Changing a minibinder against a Nocardioides NTF2 family protein

The target is a nuclear transport factor 2 family protein from Nocardioides. The site is a stretch of strands and adjoining loops, where exposed hydrophobic side chains lie among charged ones.

Target sequence: MTSQLTHRPATLLPANDEEVAAAYAAAYAAADLDTLREVLAPDVVSRLLMPGDFRTLHGAEAFVDELAGAVAGVDASRPHSSSVQAIGDKFVVRARIELAVGGGRYQLEHLEVVTVRGGYVVALDGVCTGFRPVAVDGSRR

Starting binder, 74 residues: SFFPPSPELAKEVREILERLLKTTTDPIAKEILKELIRNIDFFSSNHLKLLRKVVKEAKNPDDFFDLLFEKISQ

Co-folded model of the target and the binder:
């Protein structure tokens, strides 16, 4: 059949749907673009409610490019936490990312309903909080 | 980097979503509603108006999730 895309982590194929959703959640929180490319179906559809914008992204490359652009626009980012909750035949994924932008510190929170099929994420329907200020940034002067 | 939305509109929409949450039985819709309510103060007025419109158009509480994301797709 395939070389299994020898670049895919063996642990992702196809252990079970929850493991796929968990790999997605961890990769998103870490901005691990290579892992995202491997767990997202090539034709995944992403629908996102975010501050100031409504986004529909078609395809894994569009999703990865959007995340890469967001990370490039900040001075630093790091994963804070992620979680996965199975509900019915879908997974609710939460990811929290800490950000530094222009001397301020922010937290982004992302909640998505993730559909897994055939060992891949095929749909993402989510809500993003945008950059929320955190008290640790020293009062903002 | 941001201004709060209209406090009156945010309060109105939060109350509408809270009432919807009480009657919603779909667990996915519940999780989305909880997240929207928790973060109501960070949404733009356009988001708040969309949410209000979707709740009004939903014929029952369990239609909210599908309608919201259909509207986003448009």
């Amino acid at each position: 059949m395939t070389s299994q895309l020898t670049h895919r982590p063996a642990t992702l194929l196809p252990a079970n749907d929850e493991e796929v959703a968990a790999a997605y959640a961890a990769a998103y929180a870490a901005a691990d673009l290579d892992t995202l490319r491997e767990v997202l179906a090539p034709d995944v559809v992403s629908r996102l409610l975010m501050p100031g914008d409504f986004r529909t992204l078609h395809g894994a490359e569009a999703f990865v490019d959007e995340l890469a652009g967001a990370v490039a626009g900040v001075d630093a980012s790091r994963p804070h936490s992620s979680s996965v909750q199975a509900i019915g035949d879908k997974f609710v994924v939460r990811a929290r990312i800490e950000l530094a932008v222009g001397g301020g510190r922010y937290q982004l929170e992302h909640l998505e309903v993730v559909t897994v099929r055939g060992g891949y994420v095929v749909a993402l329907d989510g809500v993003c909080t945008g950059f929320r200020p955190v008290a640790v940034d020293g009062s903002r002067r | 980097s941001f201004f709060p939305p209209s406090p009156e509109l945010a309060k109105e929409v939060r109350e509408i979503l809270e009432r919807l949450l009480k009657t919603t039985t779909d667990p996915i819709a519940k999780e989305i509603l909880k997240e929207l309510i928790r973060n109501i103060d960070f949404f733009s007025s356009n988001h708040l108006k969309l949410l209000r419109k979707v709740v009004k158009e939903a014929k029952n509480p369990d239609d909210f999730f599908d309608l919201l994301f259909e509207k986003i797709s448009q």

All structures and effects on binding here are computed, and none comes from a laboratory measurement. Each variant is made from the best design so far, the baseline, and compared with it.

1. P27E/H47Q. Binder P27, in helix 2, rests on target I87. Binder H47, in helix 3, lies against target L49, M50, P51 and F54 and hydrogen bonds to the backbone of M50 and D53. Predicted affinity is maintained, and the baseline stays. E27 only grazes target I87, while Q47 keeps target L49, M50 and P51 without the hydrogen bonds. The lost contacts seem dispensable, unless the two changes offset each other.

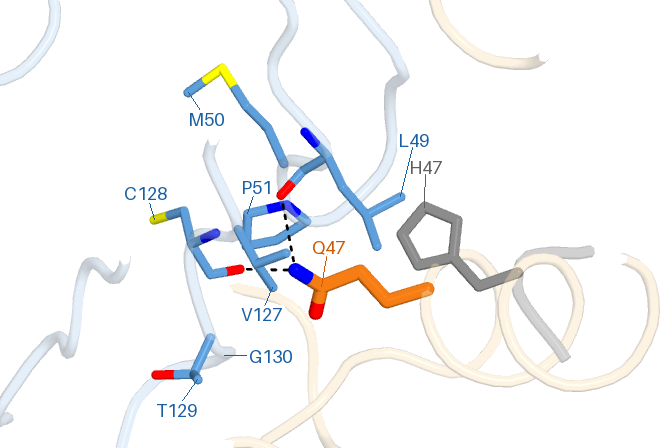
H47Q beside target L49, M50, P51 and V127 to G130, with the old side chain gray, the new one orange and target residues blue. Dashes in these pictures mark polar contacts in a single prediction; the text counts only contacts that most of the models share.

2. E31D/I32A. In binder helix 2, E31 touches target I87 and forms a salt bridge with target R94, while I32 sits on target L111 and V113. This variant is predicted to be a far weaker binder than the baseline. It has no reliable modelled placement. Both side chains get shorter, so lost reach and lost hydrophobic packing are plausible causes.

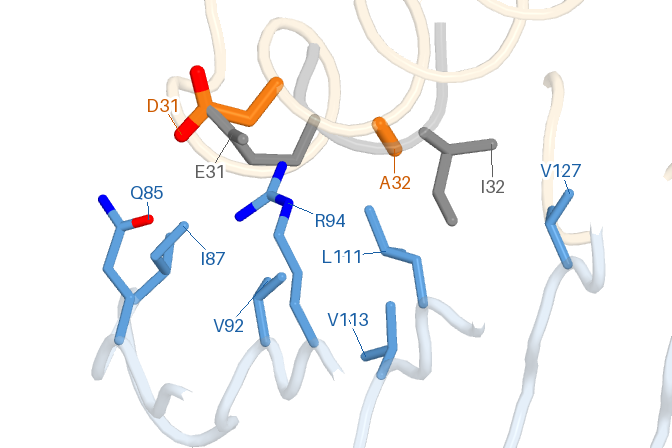
E31D/I32A laid onto the earlier design's pose, near target I87, R94, L111 and V113.

3. L50M. Binder L50, in helix 3, leans on target F54. Introduced into the baseline, the change produces no net shift in predicted binding and is not kept. M50 still meets target F54, so one flexible hydrophobic side chain apparently substitutes for another. Hydrogen bonds from binder H47 to target D53 and binder I72 to target T56 disappear at no evident cost.

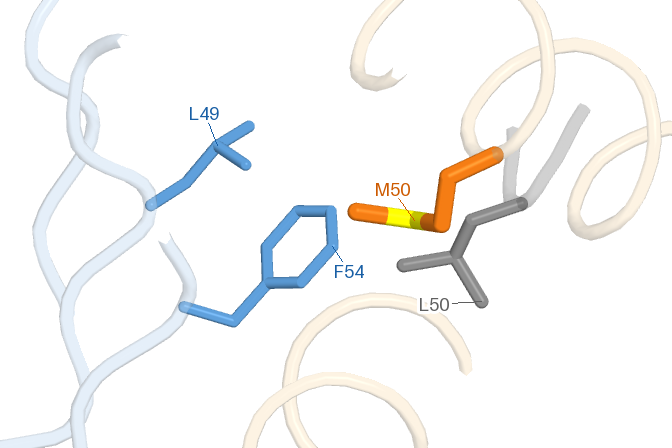
L50M with target L49 and F54.

4. R38E. Binder R38, in helix 2, pairs with target E109 but also lies near the positive target R96 and R132. The variant is expected to bind less tightly than the baseline. E38 finds no stable partner, probably because a negative charge cannot pair with target E109 and may repel it. The hydrogen bonds lost in variant 3 go too, but their loss seemed harmless there.

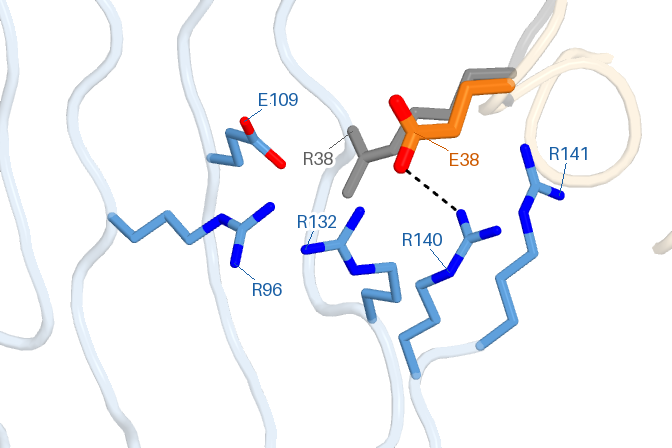
R38E with target R96, E109, R132, R140 and R141.

5. L50D. This replaces the binder's helix 3 leucine on target F54 with a short, charged residue. Predicted affinity worsens. D50 makes no lasting contact, binder L36 leaves target V127, and binder F69 leaves target D125 and G126, although binder F2 picks up target P51. Given that methionine is tolerated, position 50 seems to need a nonpolar surface to cover the target's ring.

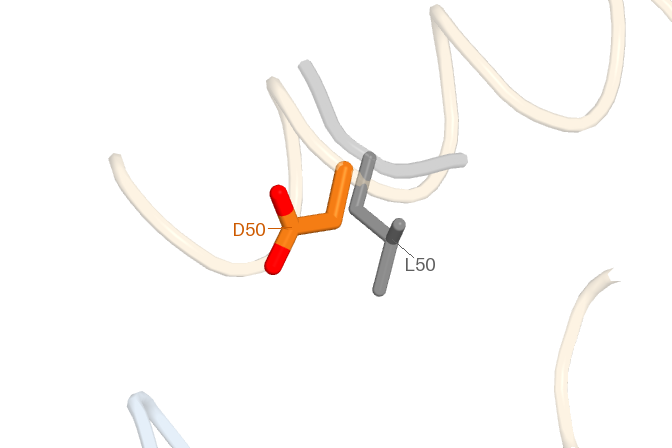
L50D, with the old binder laid onto the new pose and no target residue near enough to draw.

6. I28F/F69S. Binder I28, in helix 2, fits against target I87, K90 and V113, and binder F69, in helix 4, covers target R47, D125 and G126. This variant is a far weaker binder than the baseline in the prediction. No trustworthy complex emerges. The added ring may crowd one patch, or the serine may leave the other bare, and the pair cannot tell us which.

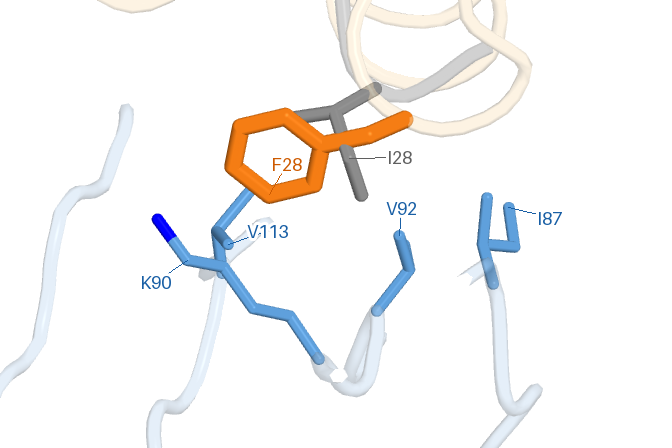
I28F with target I87, K90, V92 and V113.

7. F42I/E70V. Binder F42, in the loop after helix 2, lies on target R132, while binder E70, in helix 4, just brushes target R47. Introduced into the baseline, the pair produces a loss in predicted binding. The binder's position is too uncertain to read contacts from. A flat ring may suit the arginine better than a branched chain does, but valine also removes a charge and is a poorer helix former than glutamate.

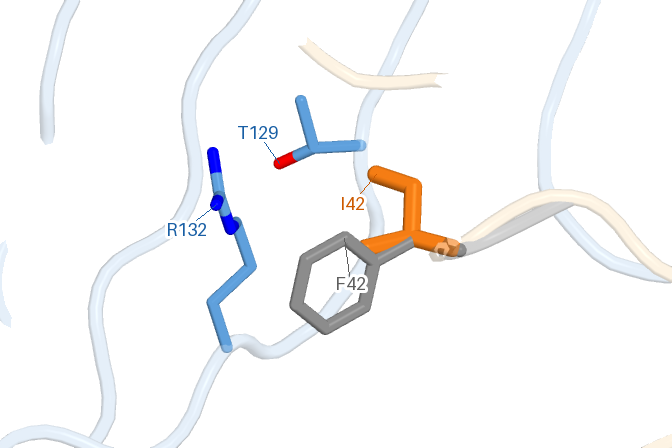
F42I laid onto the earlier design's pose, beside target T129 and R132.

8. I32A/R38Q. These helix 2 binder residues supply packing on target L111 and V113 and the salt bridge to target E109, respectively. The variant is expected to bind far less tightly than the baseline. Again there is no dependable bound arrangement. Both variants containing I32A fare very badly, which casts suspicion on the missing hydrophobic bulk, though that change is never tested alone.

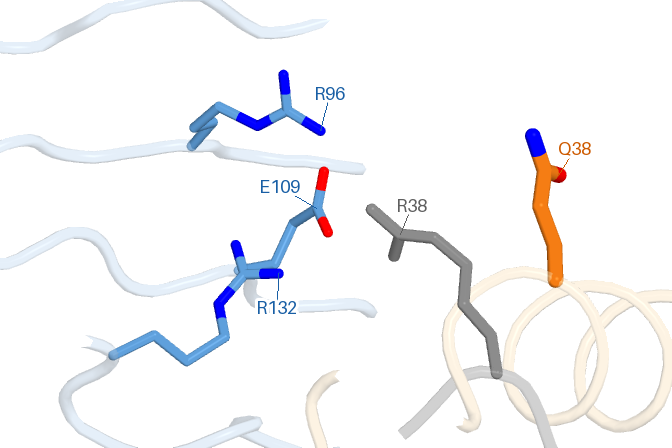
R38Q with target R96, E109 and R132.

9. N46K/H47Q. In binder helix 3, N46 hardly reaches target F54, and H47 sits against target L49, M50, P51 and F54, bonding to nearby backbone. Predicted affinity improves greatly, and this becomes the baseline. K46 forms a salt bridge with target D53 and lies along F54, while Q47 hydrogen bonds to the backbone of target L49, M50 and C128. Binder F3 gains target P51 and G52, and binder E35 trades its closeness to target E109 for contact with R94. Q47 makes no such bonds in variant 1, so the lysine may help seat it, but N46K is not isolated.

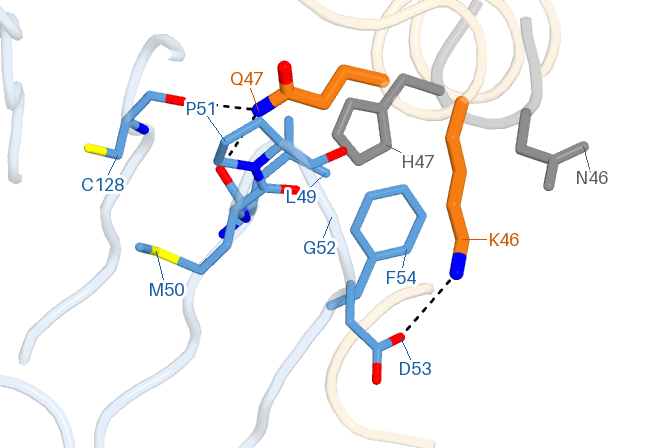
N46K/H47Q with target L49 to F54 and C128.

10. L68F/E70Q. In binder helix 4, L68 has only marginal contact with target L49, as does E70 with target R47. This variant is a weaker predicted binder than the baseline. F68 does reach target L49, but Q70 holds nothing steadily, binder F3 loses target P51 and G52, and binder F42 loses a backbone hydrogen bond to target G130. The extra bulk may shift the binder, or the negative charge may matter, since variant 7 also removes it.

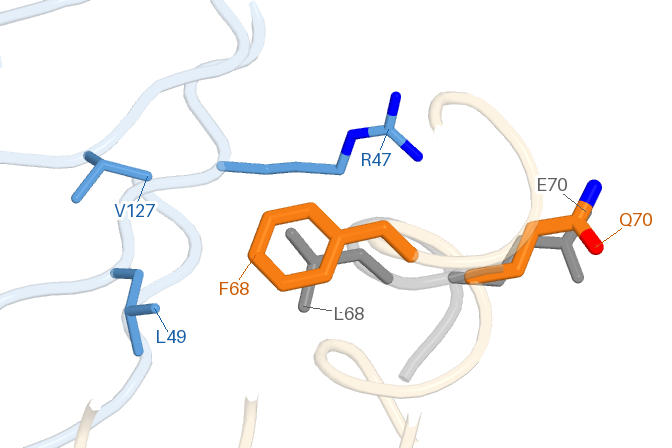
L68F/E70Q with target R47, L49 and V127.

11. E35F. Binder E35, in helix 2, touches target L111 and R94, forming a salt bridge with the latter. Introduced into the baseline, E35F produces a gain in predicted binding and is carried forward. The ring spreads across target E109, H110, L111 and V127. Burying this strand surface probably outweighs both the salt bridge and the packing lost nearby, where binder E31, I32 and L36 give up target I87, L111 and V127, respectively.

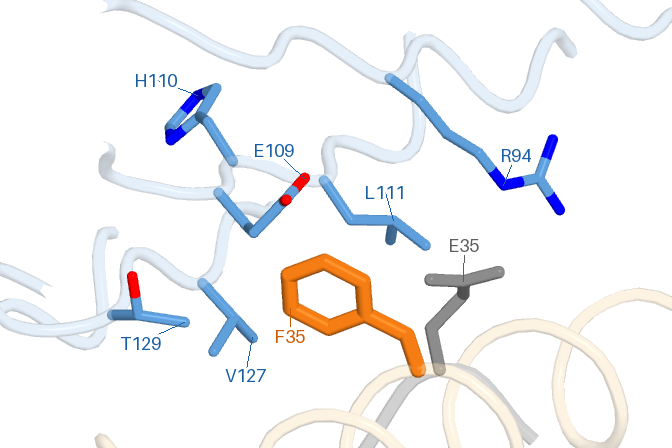
E35F with target R94, E109, H110, L111, V127 and T129.

12. L36W/N39R. In binder helix 2, L36 now only skims target V127, and N39 rests on target E109 and T129. The variant is expected to bind less tightly than the baseline. W36 covers target L49 and V127, and R39 forms a salt bridge with target E109. However, R39 also approaches the positive target R96, and binder F3 loses target P51 and G52. Repulsion or displacement by the larger side chains may cost more than the new contacts return.

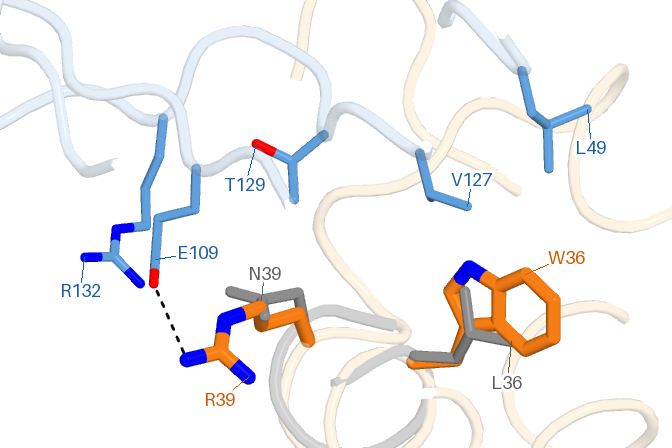
L36W/N39R with target L49, E109, V127, T129 and R132.

13. F43L/L50F. Binder loop residue F43 contacts target V127 and T129, and binder L50 contacts target F54. Predicted affinity improves, and both changes join the baseline. L43 keeps only target T129, while F50 spans target L49 and F54. Binder F35 adds target T129, and binder Q47 moves its packing from target L49 to F54. A larger nonpolar residue at 50 fits the methionine and aspartate results, and the smaller one at 43 may make room, so the credit belongs to the pair.

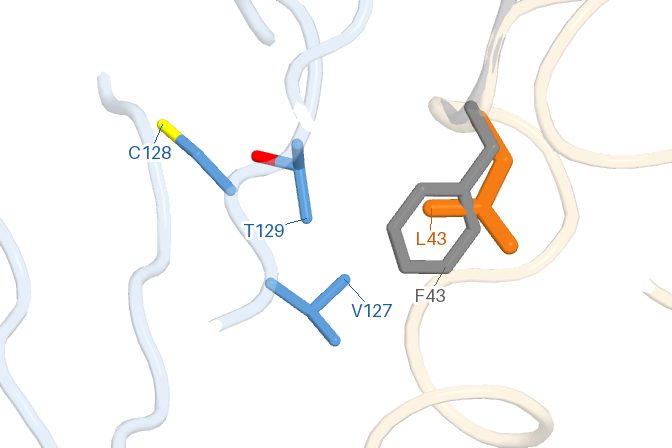
F43L with target V127, C128 and T129.

14. F3E/Q47E. Binder F3, in the N-terminal loop, touches target P51. Binder Q47 lies on target M50, P51 and F54 and hydrogen bonds to the backbone of L49 and C128. This variant is modelled as a weaker binder than the baseline. E3 has no persistent contact, and E47 still packs but loses the hydrogen bonds. The salt bridge from binder K46 to target D53 and the bond from binder S44 to target P51 also go. Glutamate cannot donate to backbone carbonyls as glutamine can, which is a likely contributor alongside the lost ring.

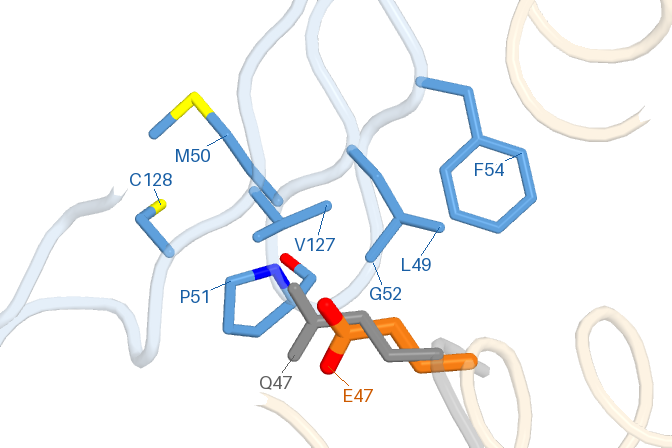
Q47E with target L49 to G52, F54, V127 and C128.

15. F42Y. Binder loop residue F42 lies on target R132 and shares a backbone hydrogen bond with target G130. Introduced into the baseline, F42Y produces no net change in computed binding and is not kept. Y42 preserves both interactions, suggesting that the ring is enough and the hydroxyl adds little.

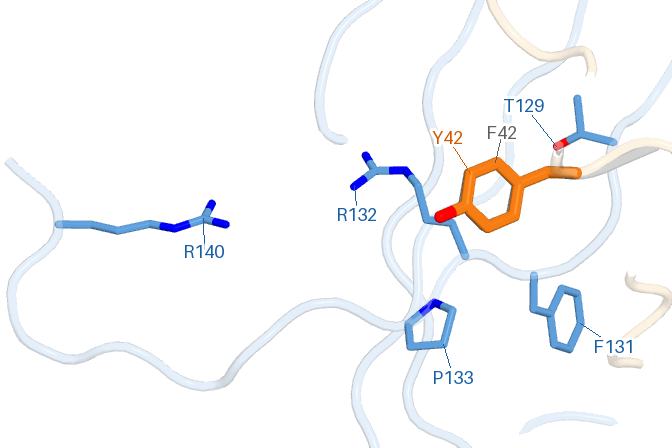
F42Y with target T129, F131, R132, P133 and R140.

16. L43I/F69W. Binder L43 touches target T129 from the loop, and binder F69 covers target R47, D125, G126 and V127 from helix 4. The variant is expected to bind about as well as the baseline, which stays. I43 keeps target T129, and W69 keeps all of its patch except V127. Elsewhere, gains such as binder I28 on target V92 may balance binder F65 leaving target K90 and V113.

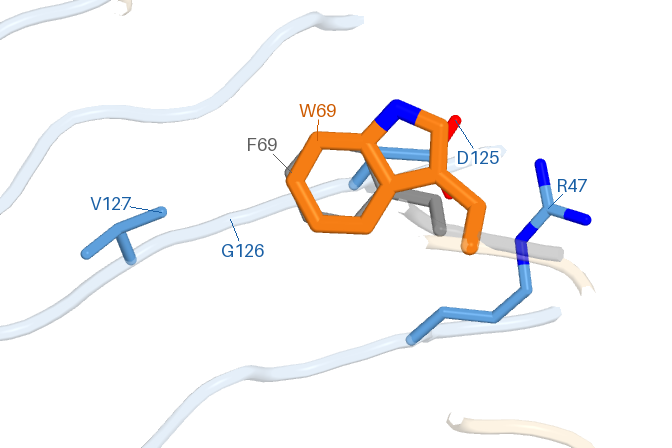
F69W with target R47, D125, G126 and V127.

The best design overall is variant 13, which carries E35F/F43L/N46K/H47Q/L50F. It is predicted to bind far better than the starting design, and its interface is modelled with confidence.

Final sequence: SFFPPSPELAKEVREILERLLKTTTDPIAKEILKFLIRNIDFLSSKQLKFLRKVVKEAKNPDDFFDLLFEKISQ

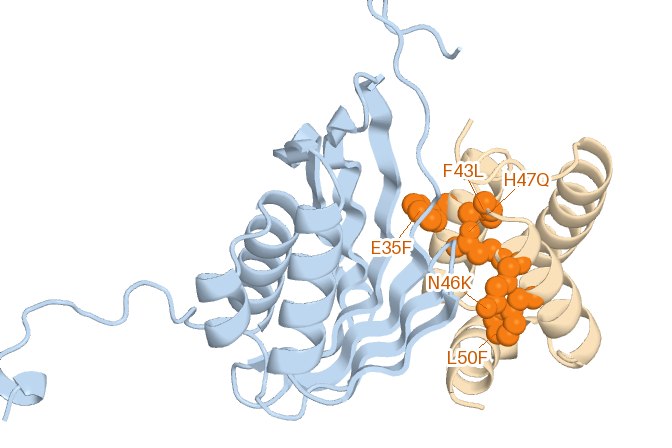
The whole final complex, with the target pale blue, the binder pale orange and side chains that differ from the start as orange spheres.

So what does this target want? The predictions favor broad hydrophobic coverage of its strands. Binder F35, over target E109 to L111 and V127, is the clearest case because it is tested alone. Binder I28 and I32 cover the area around target V113, F50 covers target L49 and F54, and helix 4 contributes F65, F69 and I72. Aromatic residues appear to suit binder positions 42 and 69, while leucine serves at 43 alongside F50.

Among polar contacts, the predictions favor binder K46 beside target D53, together with a glutamine at 47 that can donate hydrogen bonds to the target backbone. Binder E31 retains its salt bridge to target R94.

They disfavor aspartate at binder position 50 and glutamate at 38. With less certainty, since these changes come in pairs, they also argue against shrinking 31, 32 or 69, removing the ring at 42 or the charge at 70, placing glutamate at 3 or 47, and adding bulk at 28, 36, 39 or 68.